# Mutating a minibinder against pyroglutamyl-peptidase I

Target, pyroglutamyl-peptidase I from Chloroflexota: MKFLITGFEPFHDHPINPSQLLVESLPDQYLDVQLVKGILPVHHLLGPERLLSLLAGNQPDAVLAFGLAANRTKVSLERVAINLMDYSIADNAGVTVTNRPIDPNGPAAYFSTLPIEQLLSTLVDEEIPTEISLSAGAYLCNQVFYTLMHWVAAQKKRMSAGFIHLPALPEQAARSSGPMPSLPLDYFTRAALLIIDTIILHT

Starting binder, 77 residues: SLRFKLDKDKEKKVKDFVDDFQKHMGQDISLYQDKDGYWVAEFEYDPALSDEEKKIQKDAQKKLAKFLREEFGLDVQ

The two are predicted to dock like this:
């Protein structure tokens, strides 16, 4: 059984990304599951392309994509990816994309196939601040989420896949000039393992 | 290798893209201009690569050619 776990490289003025640190904190093997780990560039072309390369090369049974949402107080289970690029800041190549579809021929949206209601209940019961989010934004996180779910929809077999947004780390909040909510990294590691446990039970 | 003509106004953008591609796709690519003025993107040949690694490199070369054609409008050979 093989899960693909992805995070993002640092971007903008952040020297770290909690999603990268989370992915790097996970073991290569957890129970009977191989965890294939990838770090995606914050790049309008190469972020989605790296994801697709990892999917094709590994053919995983489940996919967990993680990213930073610096203004959130809780781990966010993203319900829906929308077919939109509308960047508020440039990517790491200095490119801004405004009000364009990710796929001009694709549907307006895809729902996560993660068991997000059960994941919410499980994580809250373990005292991990968690919510279901209806918007992953319109930047690289949503773009990767849409790209992932588009690929999943083309597969002949059902699979659990989705996107999880993480708050900032305390180290980031300490350096912020304004308010910045944060959770410690071990909360994210615990959340990821609980999510993996729940997906294993659903298969 | 990939070979293409490149207008002066596109040189920086294409060089920057190839550098990003090399970094993020895990490939070793030399980008240079030959004596006829064509740009060449040459993937490093390494006889020690496994069959799987050679396939990954070949697939990466196809992807780079596709990006150069579709995103930059280049006639890639």
């Amino acid at each position: 059984m093989k899960f693909l776990i992805t995070g993002f490289e640092p971007f903008h003025d952040h020297p770290i990304n909690p999603s990268q640190l989370l992915v790097e904190s996970l073991p290569d093997q957890y129970l009977d599951v191989q965890l294939v780990k990838g770090i995606l560039p914050v790049h309008h072309l190469l972020g989605p392309e790296r994801l697709l390369s990892l999917l094709a090369g590994n053919q995983p049974d489940a996919v967990l994509a993680f990213g930073l949402a610096a203004n959130r107080t809780k781990v966010s289970l993203e319900r829906v990816a929308i077919n939109l690029m509308d960047y508020s800041i440039a990517d790491n190549a200095g490119v801004t994309v405004t009000n364009r579809p990710i796929d001009p021929n694709g549907p307006a949206a895809y729902f996560s196939t993660l068991p997000i209601e059960q994941l919410l209940s499980t994580l809250v019961d373990e005292e991990i601040p968690t919510e279901i989010s209806l918007s992953a934004g319109a930047y690289l996180c949503n773009q990767v989420f849409y790209t992932l779910m588009h690929w999943v929809a083309a597969q002949k077999k059902r699979m659990s896949a989705g996107f999880i947004h993480l708050p900032a780390l305390p180290e980031q909040a300490a350096r912020s000039s304004g308010p910045m909510p944060s959770l410690p990294l071990d909360y994210f590691t615990r959340a990821a393992l609980l999510i993996i446990d729940t997906i294993i039970l659903h298969t | 290798s990939l070979r293409f003509k490149l207008d002066k106004d596109k040189e920086k953008k294409v060089k920057d893209f190839v550098d990003d591609f090399q970094k993020h796709m895990g490939q070793d690519i030399s980008l240079y201009q030959d004596k006829d003025g064509y740009w060449v993107a040459e993937f490093e040949y390494d006889p020690a690569l496994s069959d799987e690694e050679k396939k990954i490199q070949k697939d990466a070369q196809k992807k780079l050619a596709k990006f150069l054609r579709e995103e930059f409008g280049l006639d890639v050979q």

The target site combines a helical face (L45, L46, E49, R50, S53) with loop residues (E9, P41, H43, H44) and strand residues (I39, L40). The binder meets it with F17, D20, F21, H24 and M25 on helix 1, and K63, F67 and E71 on helix 2.

All structures and binding changes here come from a model's predictions, not from measurement. Below, residues belong to the binder unless marked as the target's.

## Round 1: H24->R + F67->D

H24 rests on target P41, and F67 on target L45 and E49. My guess from the model is that this pair greatly weakens binding. No reliable pose emerges. Placing aspartate beside a leucine and a glutamate is plausibly costly, though R24 may share the blame.

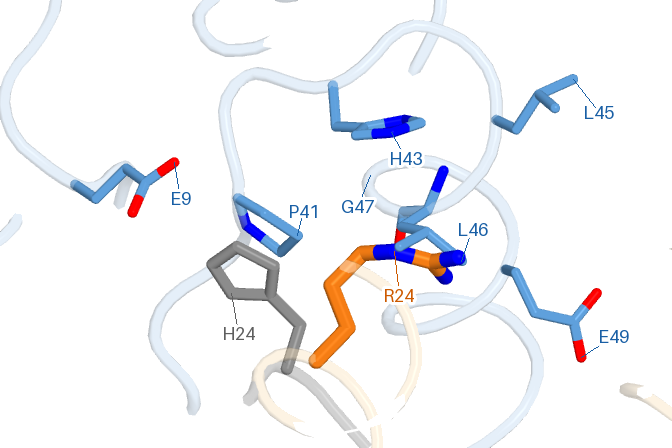
H24->R overlaid on the earlier pose (old side chain gray, new orange), with target E9, P41, H43, L45, L46 and E49 in blue. Only one of the repeated predictions is pictured each time, with dashes for its possible hydrogen bonds; the discussion ignores those that don't recur across predictions.

## Round 2: H24->V + E71->L

H24 touches target P41, while E71 lies against target L45. The mutant is predicted to bind less avidly than the best design so far. Its placement is uncertain, so contacts cannot show which mutation is responsible.

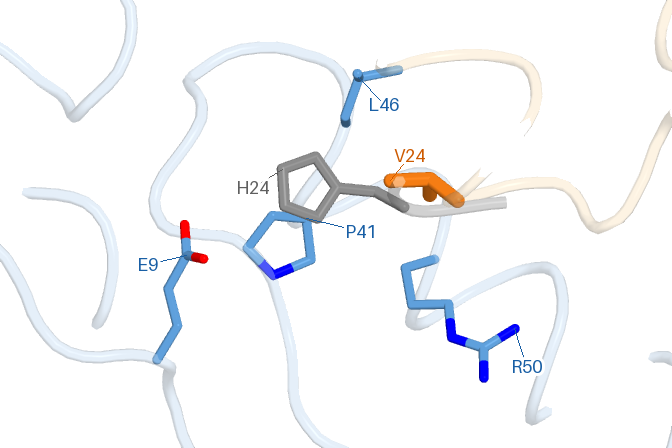
H24->V with target E9, P41, L46 and R50.

## Round 3: F67->W

F67 covers target L45 and E49. For predicted binding, tryptophan is harmful. The model cannot place this binder with confidence; perhaps the larger ring fits poorly with the rest of the interface as it stands.

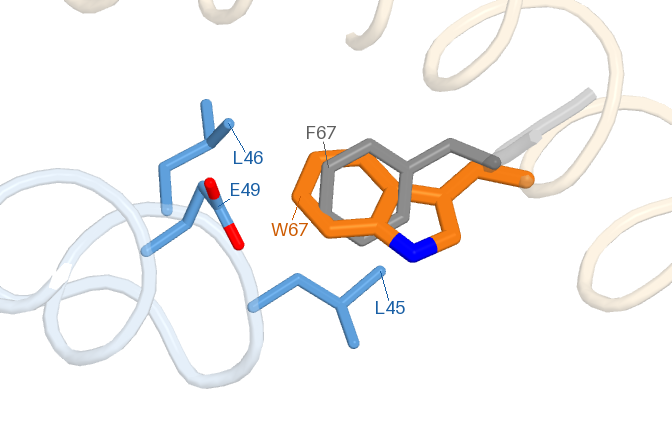
F67->W with target L45, L46 and E49.

## Round 4: M25->W + F67->S

M25 lies along target E49 and R50, and F67 along target L45 and E49. I expect these mutations to weaken binding sharply. There is no dependable pose. Serine gives up a broad nonpolar surface and tryptophan may crowd its neighbors, but the effects cannot be separated.

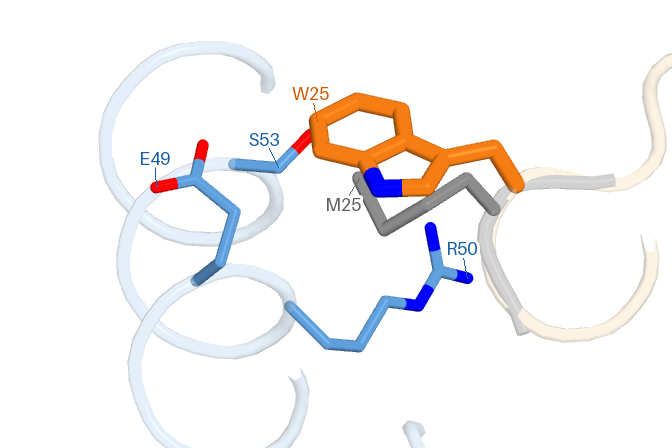
M25->W overlaid on the earlier pose, with target E49, R50 and S53.

## Round 5: F17->V + H24->F

F17 spans target H43, L45 and L46, and H24 meets target P41. The modelled mutant should bind far less avidly than the best design so far. Its pose is unresolved. Valine may be too short to replace F17, although F24 could also contribute.

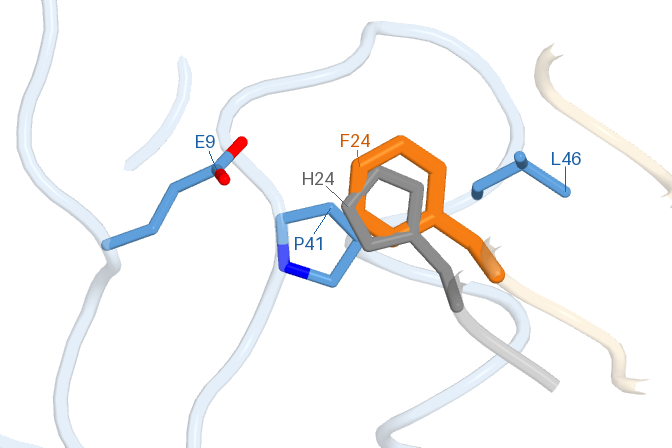
H24->F with target E9, P41 and L46.

## Round 6: F67->Y

This adds a hydroxyl to the ring touching target L45 and E49. The computed effect on binding is harmful. No trustworthy pose results, so a cost for burying the polar group is only a conjecture.

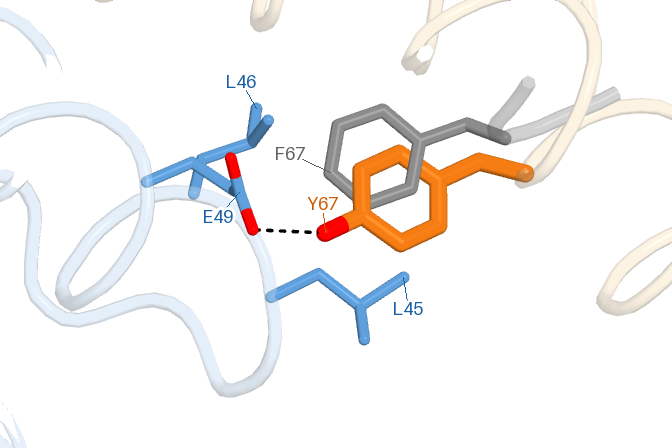
F67->Y with target L45, L46 and E49.

## Round 7: H24->L

Leucine replaces the histidine ring on target P41. My reading of the prediction is that binding weakens. The complex is again uncertain, but hydrophobicity alone seems insufficient here. The starting sequence remains the best design so far.

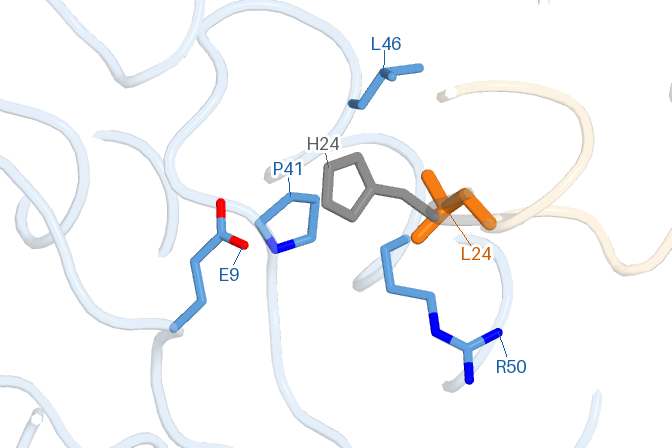
H24->L with target E9, P41, L46 and R50.

## Round 8: G26->E

G26, in the loop after helix 1, has no stable target contact. The mutant is predicted to bind more avidly, and it becomes the best design so far. E26 forms a salt bridge with target R50, probably adding an anchor without sacrificing an existing interface side chain.

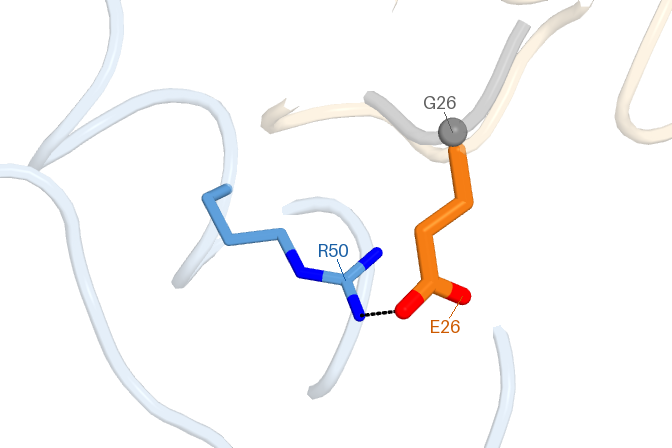
G26->E with target R50.

## Round 9: H24->Y + F67->W

H24 touches target P41 and makes a backbone hydrogen bond to target R50; F67 contacts target L45 and E49. For predicted binding, the pair is beneficial, and both carry forward.

Y24 keeps histidine's contacts, leans on target R50 and hydrogen-bonds to target E9. W67 additionally reaches target L46. Elsewhere, M25 trades target R50 for L46, E71 gains a hydrogen bond to target H44, and D20 leaves target H43. Wider aromatic coverage may explain the gain. Since W67 alone was unfavorable in round 3, either Y24 outweighs its cost or its value depends on Y24 or E26.

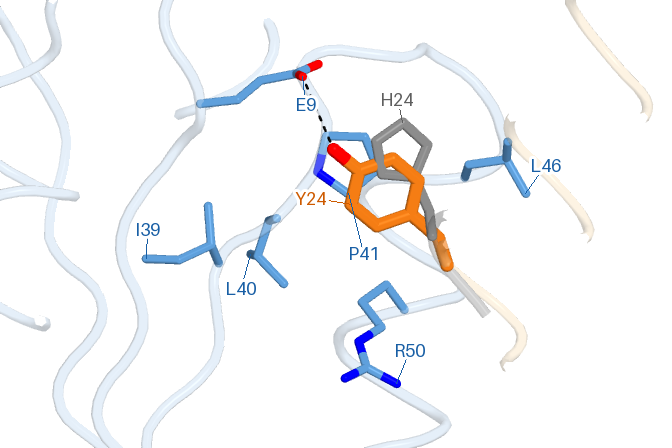
H24->Y with target E9, I39, L40, P41, L46 and R50.

## Round 10: S30->Y + W67->Y

S30, on strand 2, has no lasting target contact, whereas W67 covers target L45, L46 and E49. I expect this pair to weaken binding.

Y30 stays unengaged. Y67 hydrogen-bonds to target E49 but loses target L46. M25 also loses that leucine, Y24 stops leaning on target R50, and E71 drops its bond to target H44. Thinner packing is the likely cause.

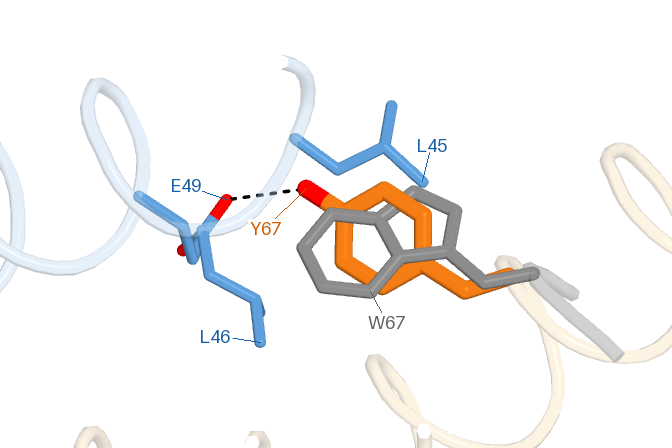
W67->Y with target L45, L46 and E49.

## Round 11: E26->Q + E71->D

E26 pairs with target R50, while E71 bonds to target H44 and touches target L45. The modelled mutant should bind far less avidly than the best design so far. No convincing pose remains. Both changes look conservative, but glutamine lacks the charge for a salt bridge and aspartate shortens the reach; either could matter.

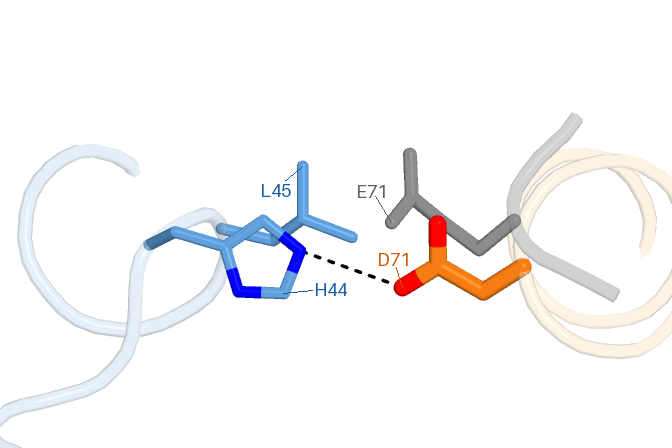
E71->D with target H44 and L45.

## Round 12: W67->Y

The tryptophan over target L45, L46 and E49 now changes alone. For computed binding, this is harmful. Y67 again gains the hydrogen bond to target E49, and the losses of round 10 recur without Y30. Although E26 now also rests against target R50, the new contacts apparently cannot replace the larger ring's packing.

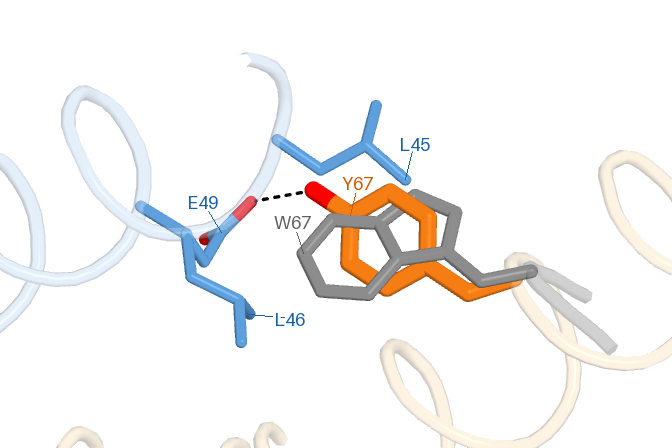
W67->Y with target L45, L46 and E49.

## Round 13: Q22->K + Y24->W

Q22, on helix 1, makes no steady contact. Y24 touches target P41 and R50 and hydrogen-bonds to target E9. My guess from the model is that the pair strengthens binding, so both mutations are kept.

W24 gives up the bond to target E9 but spreads across target E9, I39, L40, P41 and R50, retaining the backbone bond to that arginine. F17 loses target L46, and E71 its bond to target H44. K22 stays off the interface, making the broader ring the likelier cause, though neither mutation is tested alone.

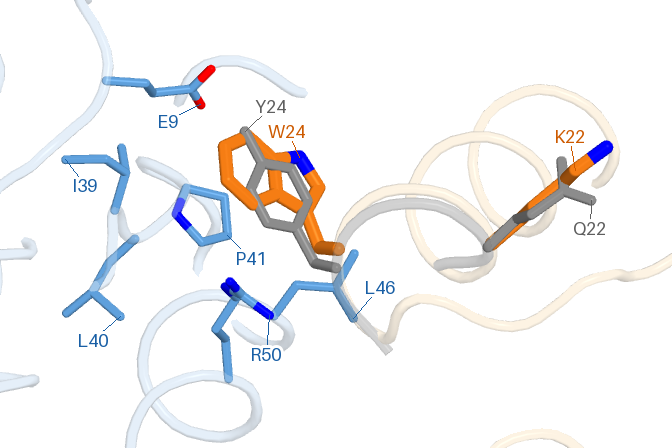
Q22->K + Y24->W with target E9, I39, L40, P41, L46 and R50.

## Round 14: W24->Y + W67->Y

W24 covers target E9, I39, L40, P41 and R50; W67 covers target L45, L46 and E49. The mutant is predicted to bind far less avidly than the best design so far.

The tyrosines hydrogen-bond to target E9 and E49, and F17, E26 and E71 pick up contacts. However, position 24 loses target I39 and L40, while positions 25 and 67 lose target L46. This suggests that broad packing outweighs added hydrogen bonds here.

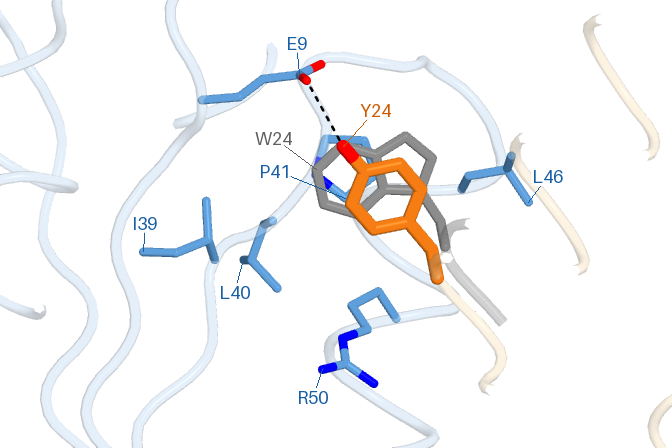
W24->Y with target E9, I39, L40, P41, L46 and R50.

## Round 15: A48->S

A48 is a loop residue with no persistent target contact. For predicted binding, the mutation is essentially inconsequential, and it is not kept. S48 does not engage the target either, which probably explains the result.

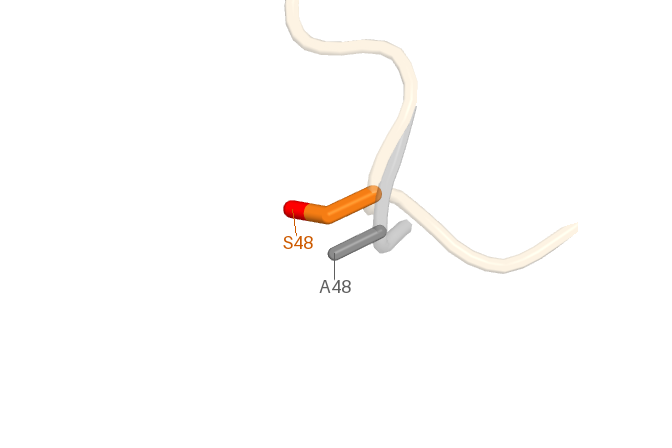
A48->S, with no target residue close enough to draw.

## Round 16: D28->N + A48->S

Neither D28, on strand 2, nor A48 holds a target contact. I expect the pair to leave binding about unchanged, and the best design so far stands. Both replacements stay clear of the target, so the lost charge seems unimportant.

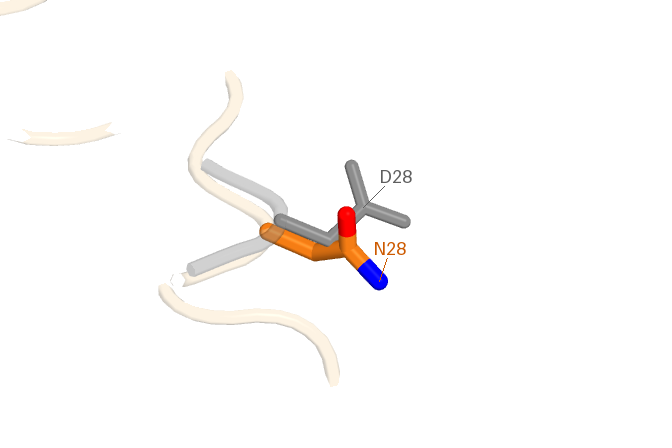
D28->N, with no target residue close enough to draw.

## Round 17: F21->H + K63->Y

F21 now only grazes target L46, and K63 lies against target E49, forming a salt bridge. The modelled mutant should bind about as well as the best design so far, and it is not adopted.

H21 contacts target L46 and E49, hydrogen-bonding to the latter. Y63 touches target E49 without the salt bridge. W67 exchanges its packing on target L46 and E49 for a hydrogen bond to that glutamate, while F17 regains target L46 and M25 regains target R50. Gains and losses plausibly cancel.

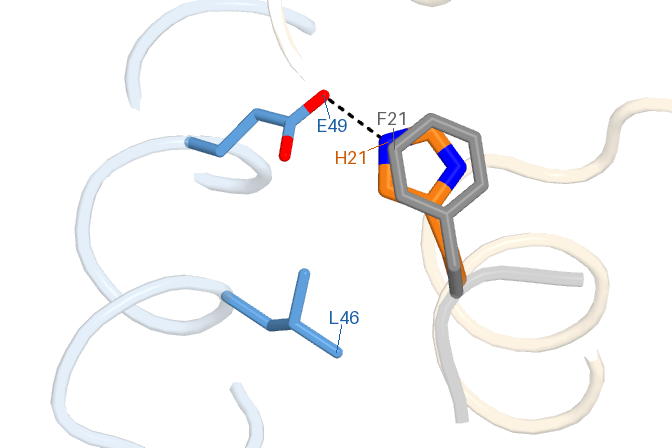
F21->H with target L46 and E49.

## What the predictions favor

The best design overall comes from round 13: SLRFKLDKDKEKKVKDFVDDFKKWMEQDISLYQDKDGYWVAEFEYDPALSDEEKKIQKDAQKKLAKWLREEFGLDVQ

It carries Q22->K + H24->W + G26->E + F67->W, has a confidently modelled interface, and is predicted to bind far better than the start.

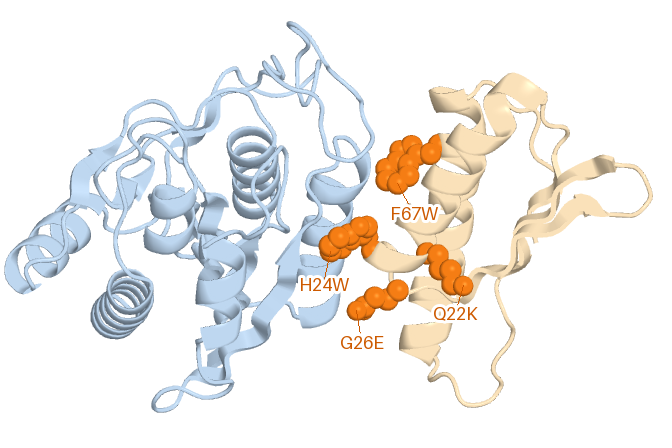
The final complex, with the target pale blue, the binder pale orange and the side chains that differ from the start as orange spheres.

The predictions favor two broad aromatic rings: W24 over target E9, I39, L40, P41 and R50, and W67 over target L45, L46 and E49. W67 needs context, since it is unfavorable alone but beats tyrosine once Y24 and E26 are present. Nonpolar F17 and M25, with the long side chain of E71, complete the cover of the target's L45 and L46. An acidic E26 facing target R50 is the one gain traced to a single mutation. K63 pairs with target E49, though replacing it with tyrosine alongside F21->H is tolerated.

The predictions discourage leucine at 24, tyrosine at 67, and trading the tryptophans' packing for hydrogen bonds. Paired mutations also warn, less specifically, against small polar residues at 67, shrinking F17, and neutralizing E26 while shortening E71. The changes tried away from the interface at 28 and 48 offer no predicted benefit.